# A nanobody against the Helix-turn-helix domain-containing transposase protein of *Acanthoscelides obtectus*

The target, which may be one domain of a longer protein: MINICRKSFGEFYHLYRDARKYPEKFYEYLRMSKESFDLLLSHLDPYLCGIGTNFRERISAEQRLVITLRFLATGESYRSLALHFRLGVATVSNIVNHTCMVIWDTMKSDYLPKPTQATLG

The starting nanobody, numbered like the target from the first residue shown: QVQLVESGGGLVRTGGSLRLSCAASGSSLHNSLFKWYRQAPGLQREWIATILTPFLTAYASSVEGRFTGSRENEETVYLYLNNLEPEDTAVYYCEVILSRGRPGYWGQGTQVTVSS

Predicted structure:
Amino acid sequence: MINICRKSFGEFYHLYRDARKYPEKFYEYLRMSKESFDLLLSHLDPYLCGIGTNFRERISAEQRLVITLRFLATGESYRSLALHFRLGVATVSNIVNHTCMVIWDTMKSDYLPKPTQATLG
Amino acid sequence: QVQLVESGGGLVRTGGSLRLSCAASGSSLHNSLFKWYRQAPGLQREWIATILTPFLTAYASSVEGRFTGSRENEETVYLYLNNLEPEDTAVYYCEVILSRGRPGYWGQGTQVTVSS
């Protein structure tokens, strides 16, 4: 039952939620403004919504996107992310792979008008 | 089996520019992503850029605004290094990460040397 307690203390509930309160922290954390993140999330949400293959866990579209952006915006491994987010390594790997696929398939230049420079920020 | 080759490194003076390239061959690279790293002598390898799509990129704060990544196609990415400084001297590596979440494939690196 250690896993249940650890989820409430994981990086999503601790660092991400705090970072949303401060624009500079948010940008440092995700290399993207809060406004850009929320816009991206709104476009991806229909394709990430309701993905919960584990009976013990329901990982929201918001958390899925945060994990994926941390992977994209850092040099962290899946194992390192799993430790920080208090999730299984396979779970993190599946989240990142699926979210990247959704981004690639749905988020063309027409959805993200910033062509090359710091699209995430 | 994926093979990566970095190129475009060399000697350049402070304030100069280089274009690094990373060419991948082998398995299907659809939905793959590329990361750039560098390692200066005596230092740990540092992540500097990620390129997922032609329009979705991320940069480390140490290079943001000076370095620009681009993706030509599924197999080739570039890293444009502008306004180079001596502390940018390092071996630059690219990594391709395939959609199945396996550890990525790495190239052998390309040396960038910035003289004063």
């Amino acid at each position: 039952m250690i896993n249940i307690c650890r989820k409430s203390f994981g990086e999503f509930y601790h660092l991400y939620r705090d970072a949303r309160k401060y624009p500079e922290k948010f940008y440092e954390y995700l290399r993207m403004s809060k406004e850009s993140f929320d816009l991206l999330l709104s476009h991806l949400d229909p394709y990430l919504c309701g993905i919960g293959t584990n009976f013990r866990e329901r990982i929201s579209a918001e958390q899925r996107l945060v994990i994926t952006l941390r992977f994209l915006a850092t040099g962290e491994s899946y194992r390192s992310l799993a430790l920080h987010f208090r999730l299984g390594v396979a779970t993190v790997s599946n989240i990142v792979n699926h979210t990247c696929m959704v981004i690639w398939d749905t988020m063309k230049s027409d959805y993200l008008p910033k062509p090359t420079q710091a699209t995430l920020g | 089996q994926v093979q990566l080759v970095e190129s475009g490194g060399g000697l350049v003076r402070t304030g100069g520019s280089l274009r690094l390239s990373c060419a991948a061959s082998g398995s299907s690279l659809h939905n793959s992503l590329f990361k750039w790293y560098r390692q200066a002598p005596g230092l740990q390898r540092e992540w500097i850029a990620t390129i997922l799509t032609p329009f979705l990129t991320a940069y480390a704060s140490s290079v943001e605004g000076r370095f620009t990544g681009s993706r030509e196609n599924e197999e080739t990415v570039y890293l444009y290094l502008n306004n180079l400084e001596p502390e940018d001297t390092a071996v630059y590596y690219c990594e391709v990460i395939l959609s199945r979440g396996r550890p990525g494939y790495w190239g052998q690196g390309t040396q960038v040397t910035v003289s004063s």

Every structure and every effect on binding described here was computed; none was measured.

## Round 1: N31Y and Y59N

N31 sat in CDR1 and packed against the target's W104. Y59, at the end of CDR2, made a hydrogen bond from its backbone to the target's R31.

As a variant of the starting design, the N31Y/Y59N binder was predicted to be a far stronger binder of the target, and it became the template. Y31 now packed on the target's M101, W104 and D105, and also hydrogen-bonded to D105. N59 kept the backbone bond to R31. The likely reason is that a large aromatic side chain with a hydroxyl can use both the greasy and the polar parts of this patch, though the two substitutions were never separated.

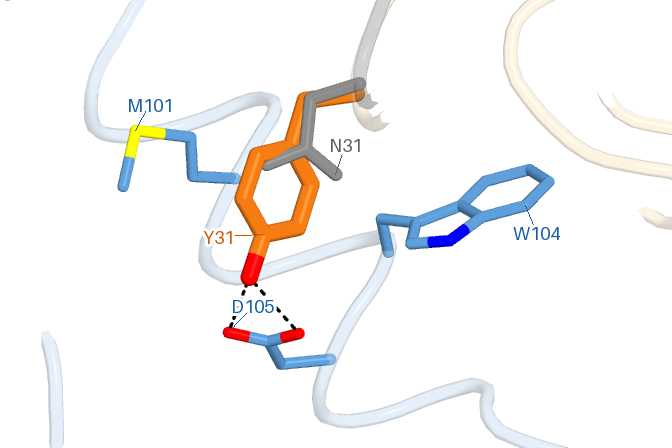
N31Y in close-up, with the old side chain in gray, the new one in orange and the target's M101, W104 and D105 in blue. Dashes in these pictures mark polar contacts in a single prediction; only those that persist from model to model count as bonds in the text.

## Round 2: L33A and G101D

L33, in CDR1, packed on F71 and L72 of the target. G101, in CDR3, made a backbone hydrogen bond to the target's N97.

With L33A and G101D installed, the binder was expected to prove inferior, so the template stayed as it was. A33 kept only a slight touch on L72. D101 lost the bond to N97 and just grazed S93, while F55 of the binder picked up packing on the target's K114. Alanine is probably too small to replace leucine's greasy surface here, but the loss at G101 may have mattered as much.

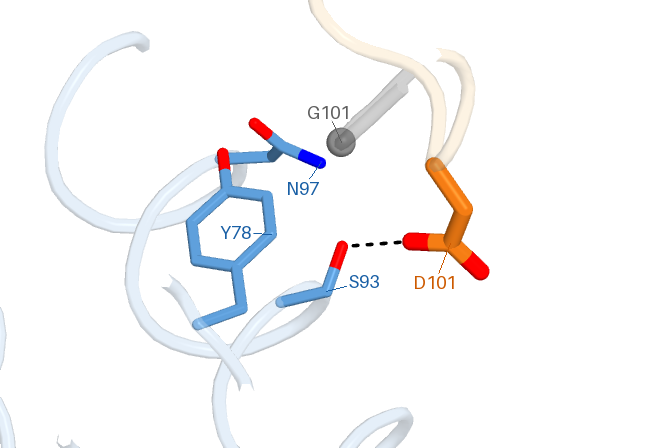
G101D in close-up, with the target's Y78, S93 and N97.

## Round 3: K35T and F55I

K35, in CDR1, reached the target with its side chain, hydrogen-bonding to the backbone of F71 and T74 and packing on F71. F55, in CDR2, packed on the target's M107.

Consider this pair, which was predicted to worsen binding badly; the template was kept. The model gave no trustworthy placement for the variant, so its new contacts can't be read. Threonine is shorter than lysine and carries no charge, so it probably could not replace K35's reach to the target backbone. The share owed to F55I is unknown.

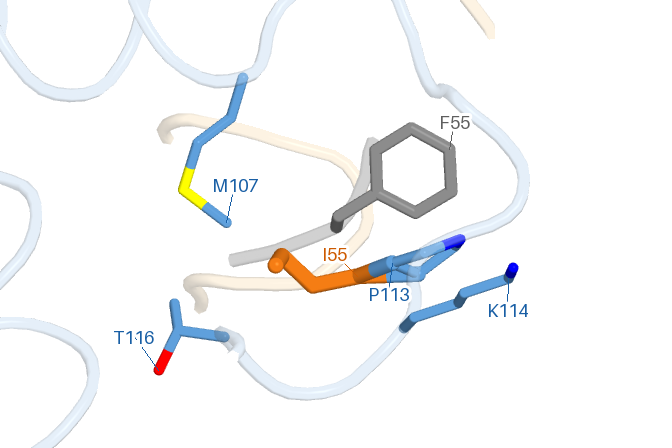
F55I in close-up, with the target's M107, P113, K114 and T116.

## Round 4: T53I and N59Q

T53, in CDR2, packed on W104 and M107 of the target. N59 held the backbone hydrogen bond to the target's R31.

The T53I/N59Q change was predicted to hurt binding, and the template did not move. I53 packed on the same two target residues as before. Q59, however, lost the backbone bond and only brushed R31 and Q117, while E74 in the binder's framework gained packing on W104. The lost bond is the likelier cause, although swapping a polar threonine for a greasy isoleucine could also have had a cost that the contacts don't show.

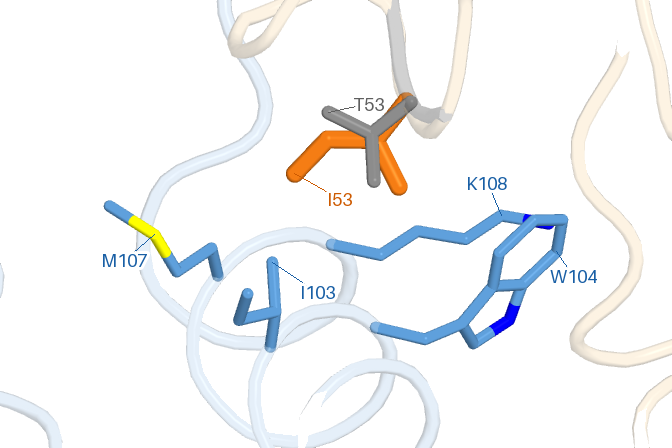
T53I in close-up, with the target's I103, W104, M107 and K108.

## Round 5: P54R and G101N

P54, in CDR2, made only slight contact with the target's W104. G101 again supplied its backbone hydrogen bond to N97.

P54R and G101N together probably impaired binding, and the predicted loss was large. The template carried on unchanged. No reliable pose came out for this variant, so the contacts cannot explain the drop. One plausible reading is that arginine and asparagine are both bulkier and more polar than the residues they replaced, at two places that had little need of a side chain.

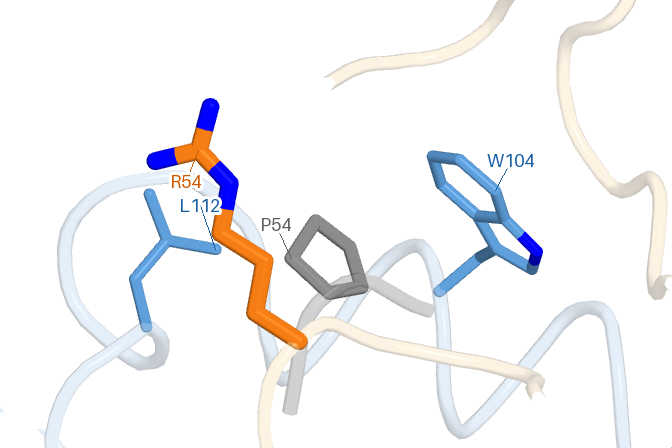
P54R in close-up, with the target's W104 and L112.

## Round 6: T57S and G101M

T57, in CDR2, made a backbone hydrogen bond to the target's T119. G101 was tested once more, this time with a long, greasy side chain.

The T57S/G101M variant was dropped, as it was predicted to bind the target worse. S57 lost the bond to T119 and made only slight contact with A118. M101 did find new packing, on the target's A90 and S93, but the bond to N97 was gone. Losses also appeared elsewhere: L33 no longer packed on L72, N59 lost its bond to R31, and E64 came off Y27. The bulk of methionine may have disturbed the fit, though T57S could have contributed.

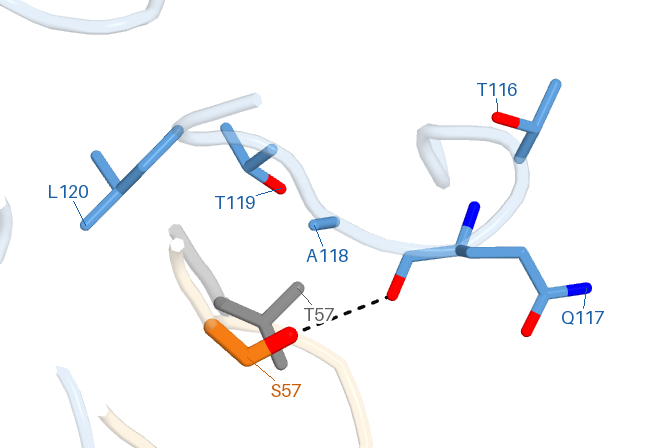
T57S in close-up, with the target's T116, Q117, A118, T119 and L120.

## Round 7: L56I and L98Y

L56, in CDR2, packed on I103 and M107 of the target. L98, in CDR3, made only a slight contact with the target's N97.

As a variant of the template, this design was predicted to be an equally effective binder of the target, so it did not replace the template. I56 touched L72, I103 and M107, but only lightly. Y98 met N97 as faintly as leucine had, and F55 gained packing on K114. Isoleucine is as greasy as leucine and about the same size, which probably kept the cost low.

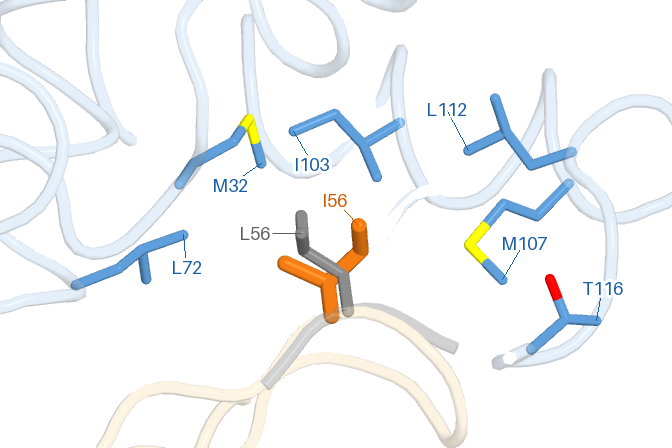
L56I in close-up, with the target's M32, L72, I103, M107, L112 and T116.

## Round 8: F55G and R100F

F55 packed on the target's M107 from CDR2. R100, in CDR3, made only slight contact with N97.

With F55G and R100F installed, the binder was predicted to prove superior, and it became the new template. G55 had no side chain left to pack and only grazed M107, K114 and P115. F100 packed on N97. Trading a charged residue for an aromatic one may have suited this spot better, but the contacts do not show which substitution brought the gain, or why losing F55's packing was tolerated.

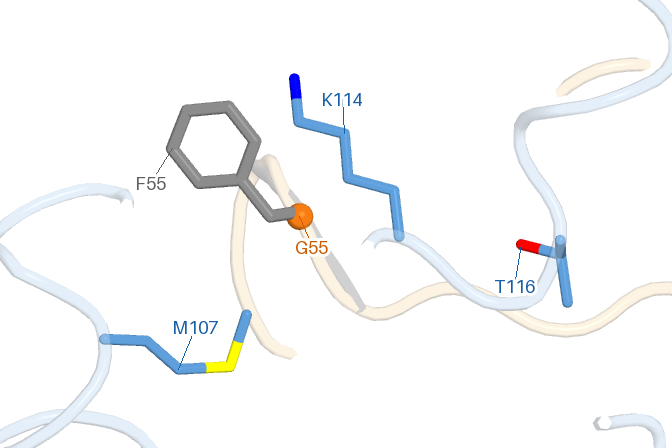
F55G in close-up, with the target's M107, K114 and T116.

## Round 9: L33F and T57G

L33 packed on the target's F71 and L72, as before. T57 had no steady contact with the target in this template.

Consider L33F with T57G, which was predicted to worsen binding severely; the template was retained. F33 held F71 and L72 and added C100. Even so, L52 lost its packing on W104, N59 its backbone bond to R31, and E64 its packing on Y27. Phenylalanine is larger than leucine and may have pushed neighboring parts of the binder out of place. Glycine at 57, which makes a loop more flexible, is an equally open explanation.

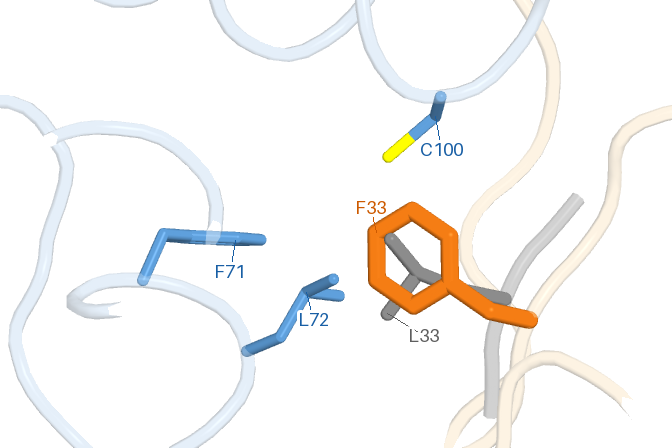
L33F in close-up, with the target's F71, L72 and C100.

## Round 10: H30R, A58F and N59Y

H30, in CDR1, had no steady contact with the target. A58, in CDR2, packed on the target's A73, and N59 made its backbone bond to R31.

The three-part change was predicted to help binding, and the variant became the template. R30 formed a salt bridge with the target's D105. F58 packed on M32, L69, L72 and A73, a much broader greasy surface than alanine had covered. Y59, a return to the starting residue, kept the same backbone bond. Opposite charges at 30 and added greasy surface at 58 both offer sensible reasons, and the round cannot divide the credit.

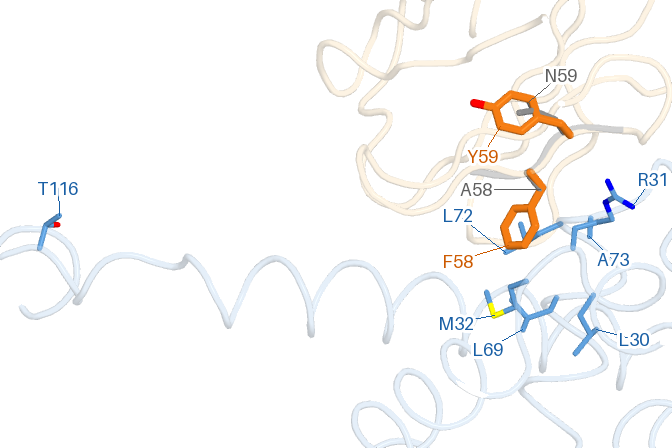
A58F and N59Y in close-up, with the target's L30, R31, M32, L69, L72, A73 and T116.

## Round 11: Y31E, S32A and I97V

Y31 packed on the target's M101, W104 and D105 and hydrogen-bonded to D105. Its neighbor S32 made slight contact with W104, and I97, in CDR3, packed on F71.

This trio probably impaired binding, according to the prediction, and the template stayed in place. E31 kept only a faint touch on M101. A32 and V97 met the same target residues as their predecessors. The likeliest cause is therefore E31, which brought a negative charge near the negatively charged D105 and gave up the aromatic ring.

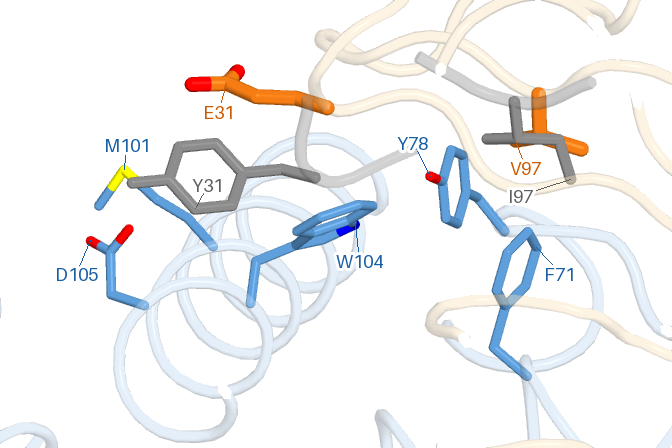
Y31E and I97V in close-up, with the target's F71, Y78, M101, W104 and D105.

## Round 12: L33I and G55D

L33 was still packed on the target's F71 and L72. G55 had no steady contact with the target.

The L33I/G55D variant brought no gain and no loss in predicted binding, so the template was not replaced. I33 packed on F71 and L72 and reached C100 as well. D55 made no steady contact, just like the glycine before it. Isoleucine offers much the same greasy bulk as leucine, which probably explains the even result.

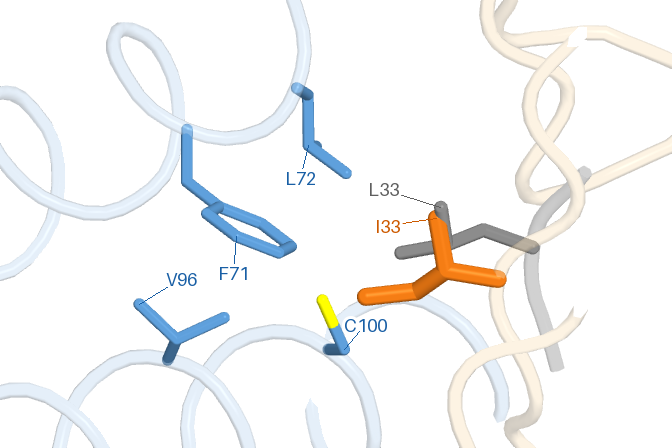
L33I in close-up, with the target's F71, L72, V96 and C100.

## Round 13: F58L and F100Y

F58 packed on the target's M32, L69, L72 and A73. F100 made slight contact with N97.

As a variant of the template, the F58L/F100Y design was predicted to be an equally effective binder, and the template remained. L58 packed on R31, L72 and A73, giving up M32 and L69. Y100 touched N97 as lightly as phenylalanine had, and L52 gained a backbone hydrogen bond to W104. Leucine is still large and greasy, which is probably enough for this pocket.

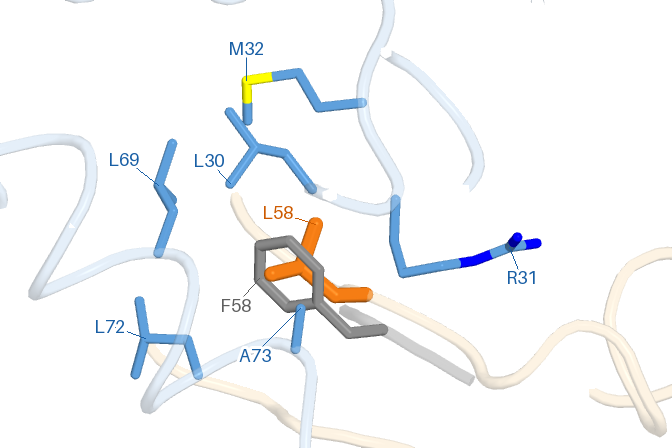
F58L in close-up, with the target's L30, R31, M32, L69, L72 and A73.

## Round 14: L33V, S99L and F100L

L33 covered F71 and L72 of the target. S99 and F100, side by side in CDR3, each made slight contact with N97.

With these three substitutions installed, the binder was expected to prove equivalent, and the template was kept. The whole pose shifted. V33 packed on L72 alone, L99 packed on N97 and C100, and L100 packed on M101. New greasy contacts from CDR3 may have made up for the smaller valine.

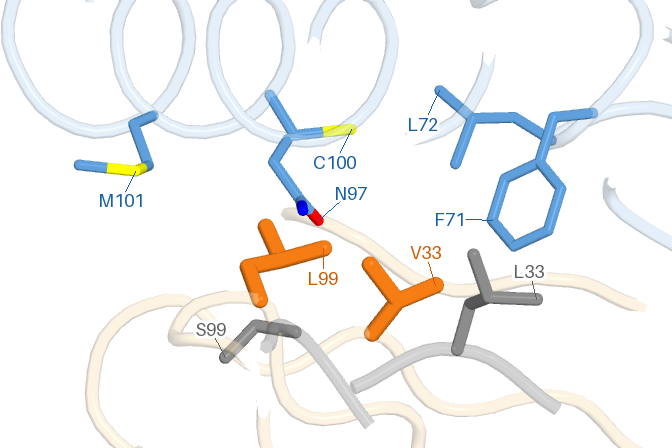
L33V and S99L in close-up, with the target's F71, L72, N97, C100 and M101.

## Round 15: T50W, G55F and S99L

T50, at the start of CDR2, hydrogen-bonded through its side chain to the backbone of the target's L72 and packed on that residue. G55 had no steady contact, and S99 touched N97 slightly.

Consider this trio, which was predicted to worsen binding by a wide margin; the template held. The pose shifted again. W50 only skimmed F71 and L72, F55 packed on L112, L99 on C100, and the binder's E74 on W104. Meanwhile L33 and K35 both lost their contacts with F71. Tryptophan is far larger than threonine and probably didn't fit in this close-packed spot.

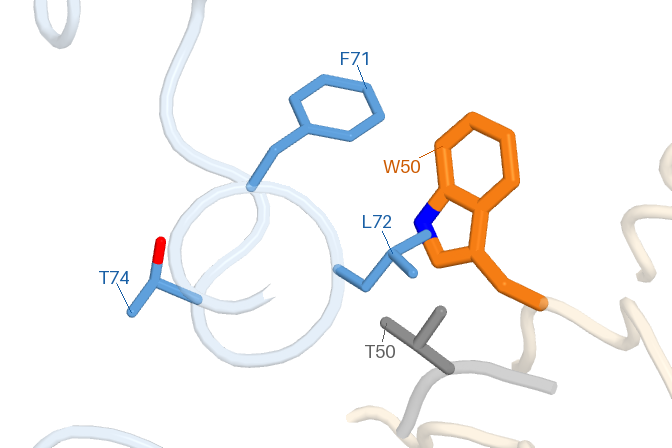
T50W in close-up, with the target's F71, L72 and T74.

## Round 16: F58M and S99Y

F58 packed on the target's M32, L69, L72 and A73, while S99 touched N97 only slightly.

The F58M/S99Y change was predicted to be neutral for binding, and the template was left alone. The pose moved once more. M58 packed on R31, L69, L72 and A73, and Y99 packed on N97. Methionine, long and greasy, probably covers this surface about as well as phenylalanine does.

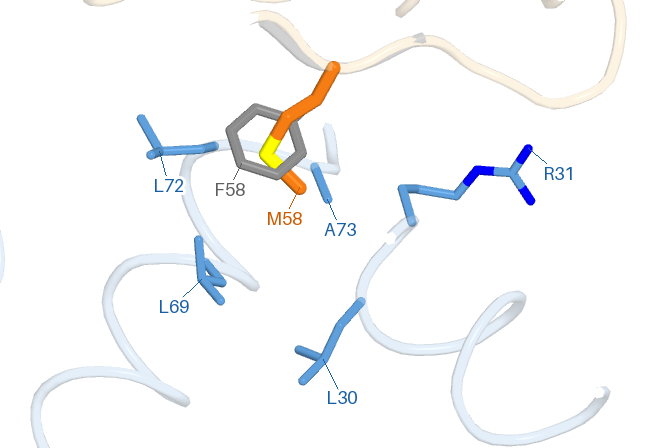
F58M in close-up, the old binder laid onto the new pose, with the target's L30, R31, L69, L72 and A73.

## Round 17: Y31D, L52N and S99V

Y31 had its packing on M101, W104 and D105 and its hydrogen bond to D105. L52, in CDR2, packed on the target's C100, I103 and W104. S99 made its usual slight contact with N97.

Y31D, L52N and S99V together probably impaired binding, with a large predicted loss, and the template was retained. The variant had no dependable pose, so no new contacts can be described. Asparagine is polar where L52 had met a mostly greasy surface, and aspartate would put a negative charge near D105. Either could account for the loss.

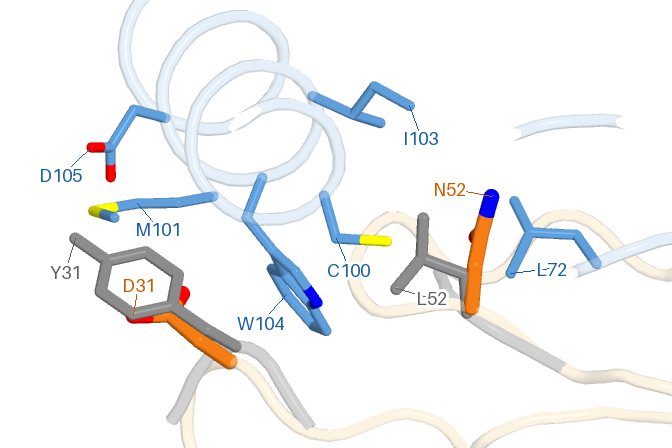
L52N and Y31D in close-up, the variant laid onto the earlier design's pose, with the target's L72, C100, M101, I103, W104 and D105.

## Round 18: K35N, T50I and T53W

K35 hydrogen-bonded to the backbone of the target's F71 and T74 and packed on F71. T50 did the same kind of work at L72, and T53 packed on W104 and M107.

The K35N/T50I/T53W variant was dropped, as it was predicted to bind the target far worse. It too lacked a pose worth interpreting. Isoleucine cannot make a side-chain hydrogen bond, and asparagine is shorter than lysine and uncharged, so the links to the target's backbone were probably lost. The bulk of W53 may have added to the damage.

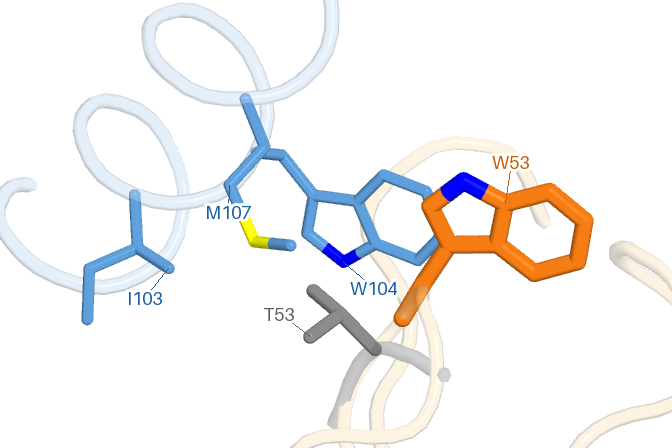
T53W in close-up, the variant laid onto the earlier design's pose, with the target's I103, W104 and M107.

## The design that came out ahead

The best design was the round 10 template. It differs from the start by H30R, N31Y, F55G, A58F and R100F, and it was predicted to bind far more strongly than the starting nanobody.

Its sequence: QVQLVESGGGLVRTGGSLRLSCAASGSSLRYSLFKWYRQAPGLQREWIATILTPGLTFYASSVEGRFTGSRENEETVYLYLNNLEPEDTAVYYCEVILSFGRPGYWGQGTQVTVSS

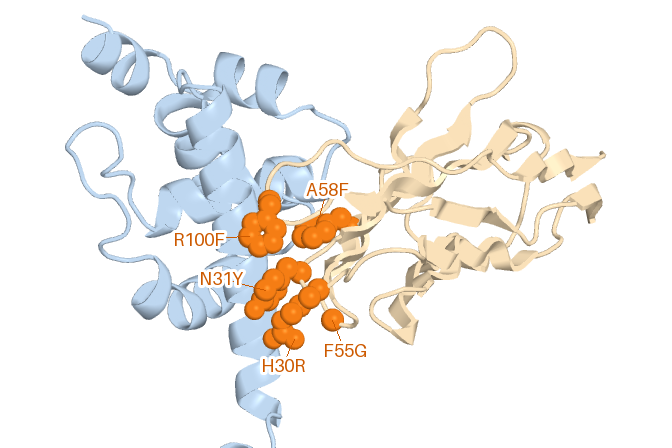
The whole final complex, with the target in pale blue, the binder in pale orange and the side chains that differ from the start as orange spheres.

## What this target wants from a binder

The predictions favor a greasy center with a few well-placed polar contacts. At the center, the target's F71, L72, C100 and I103 meet binder residues L33, L52, L56 and I97. Position 33 suits a mid-sized aliphatic side chain: leucine, isoleucine and valine all appeared in designs of similar predicted strength, while alanine and phenylalanine appeared only in weaker ones. Position 52 should probably stay greasy. Position 58 favors a large greasy residue over M32, L69, L72 and A73, and phenylalanine, leucine and methionine all seem to serve.

Next to that center, the target's W104 and D105 favor an aromatic residue with a hydroxyl at 31, and a positive charge at 30 looks helpful. Acidic residues at 31 are best avoided, since both came with predicted losses.

K35 and T50 hold the target's backbone through their side chains. Every substitution tried at either one came with a large predicted loss, always alongside other changes, so the cautious choice is to keep both. T53 also looks best left alone, though its variants were never tested singly. At 59, the backbone bond to R31 matters more than the side chain: tyrosine and asparagine both kept it, and the glutamine variant that lost it was predicted to be weaker.

G101 is worth keeping, because aspartate, asparagine and methionine there all came with losses, again in combination. Position 55 needs no large side chain, and glycine and aspartate were both tolerated. Positions 98, 99 and 100 at the tip of CDR3 look more forgiving, and they are reasonable places to explore once the center and the backbone contacts are secure.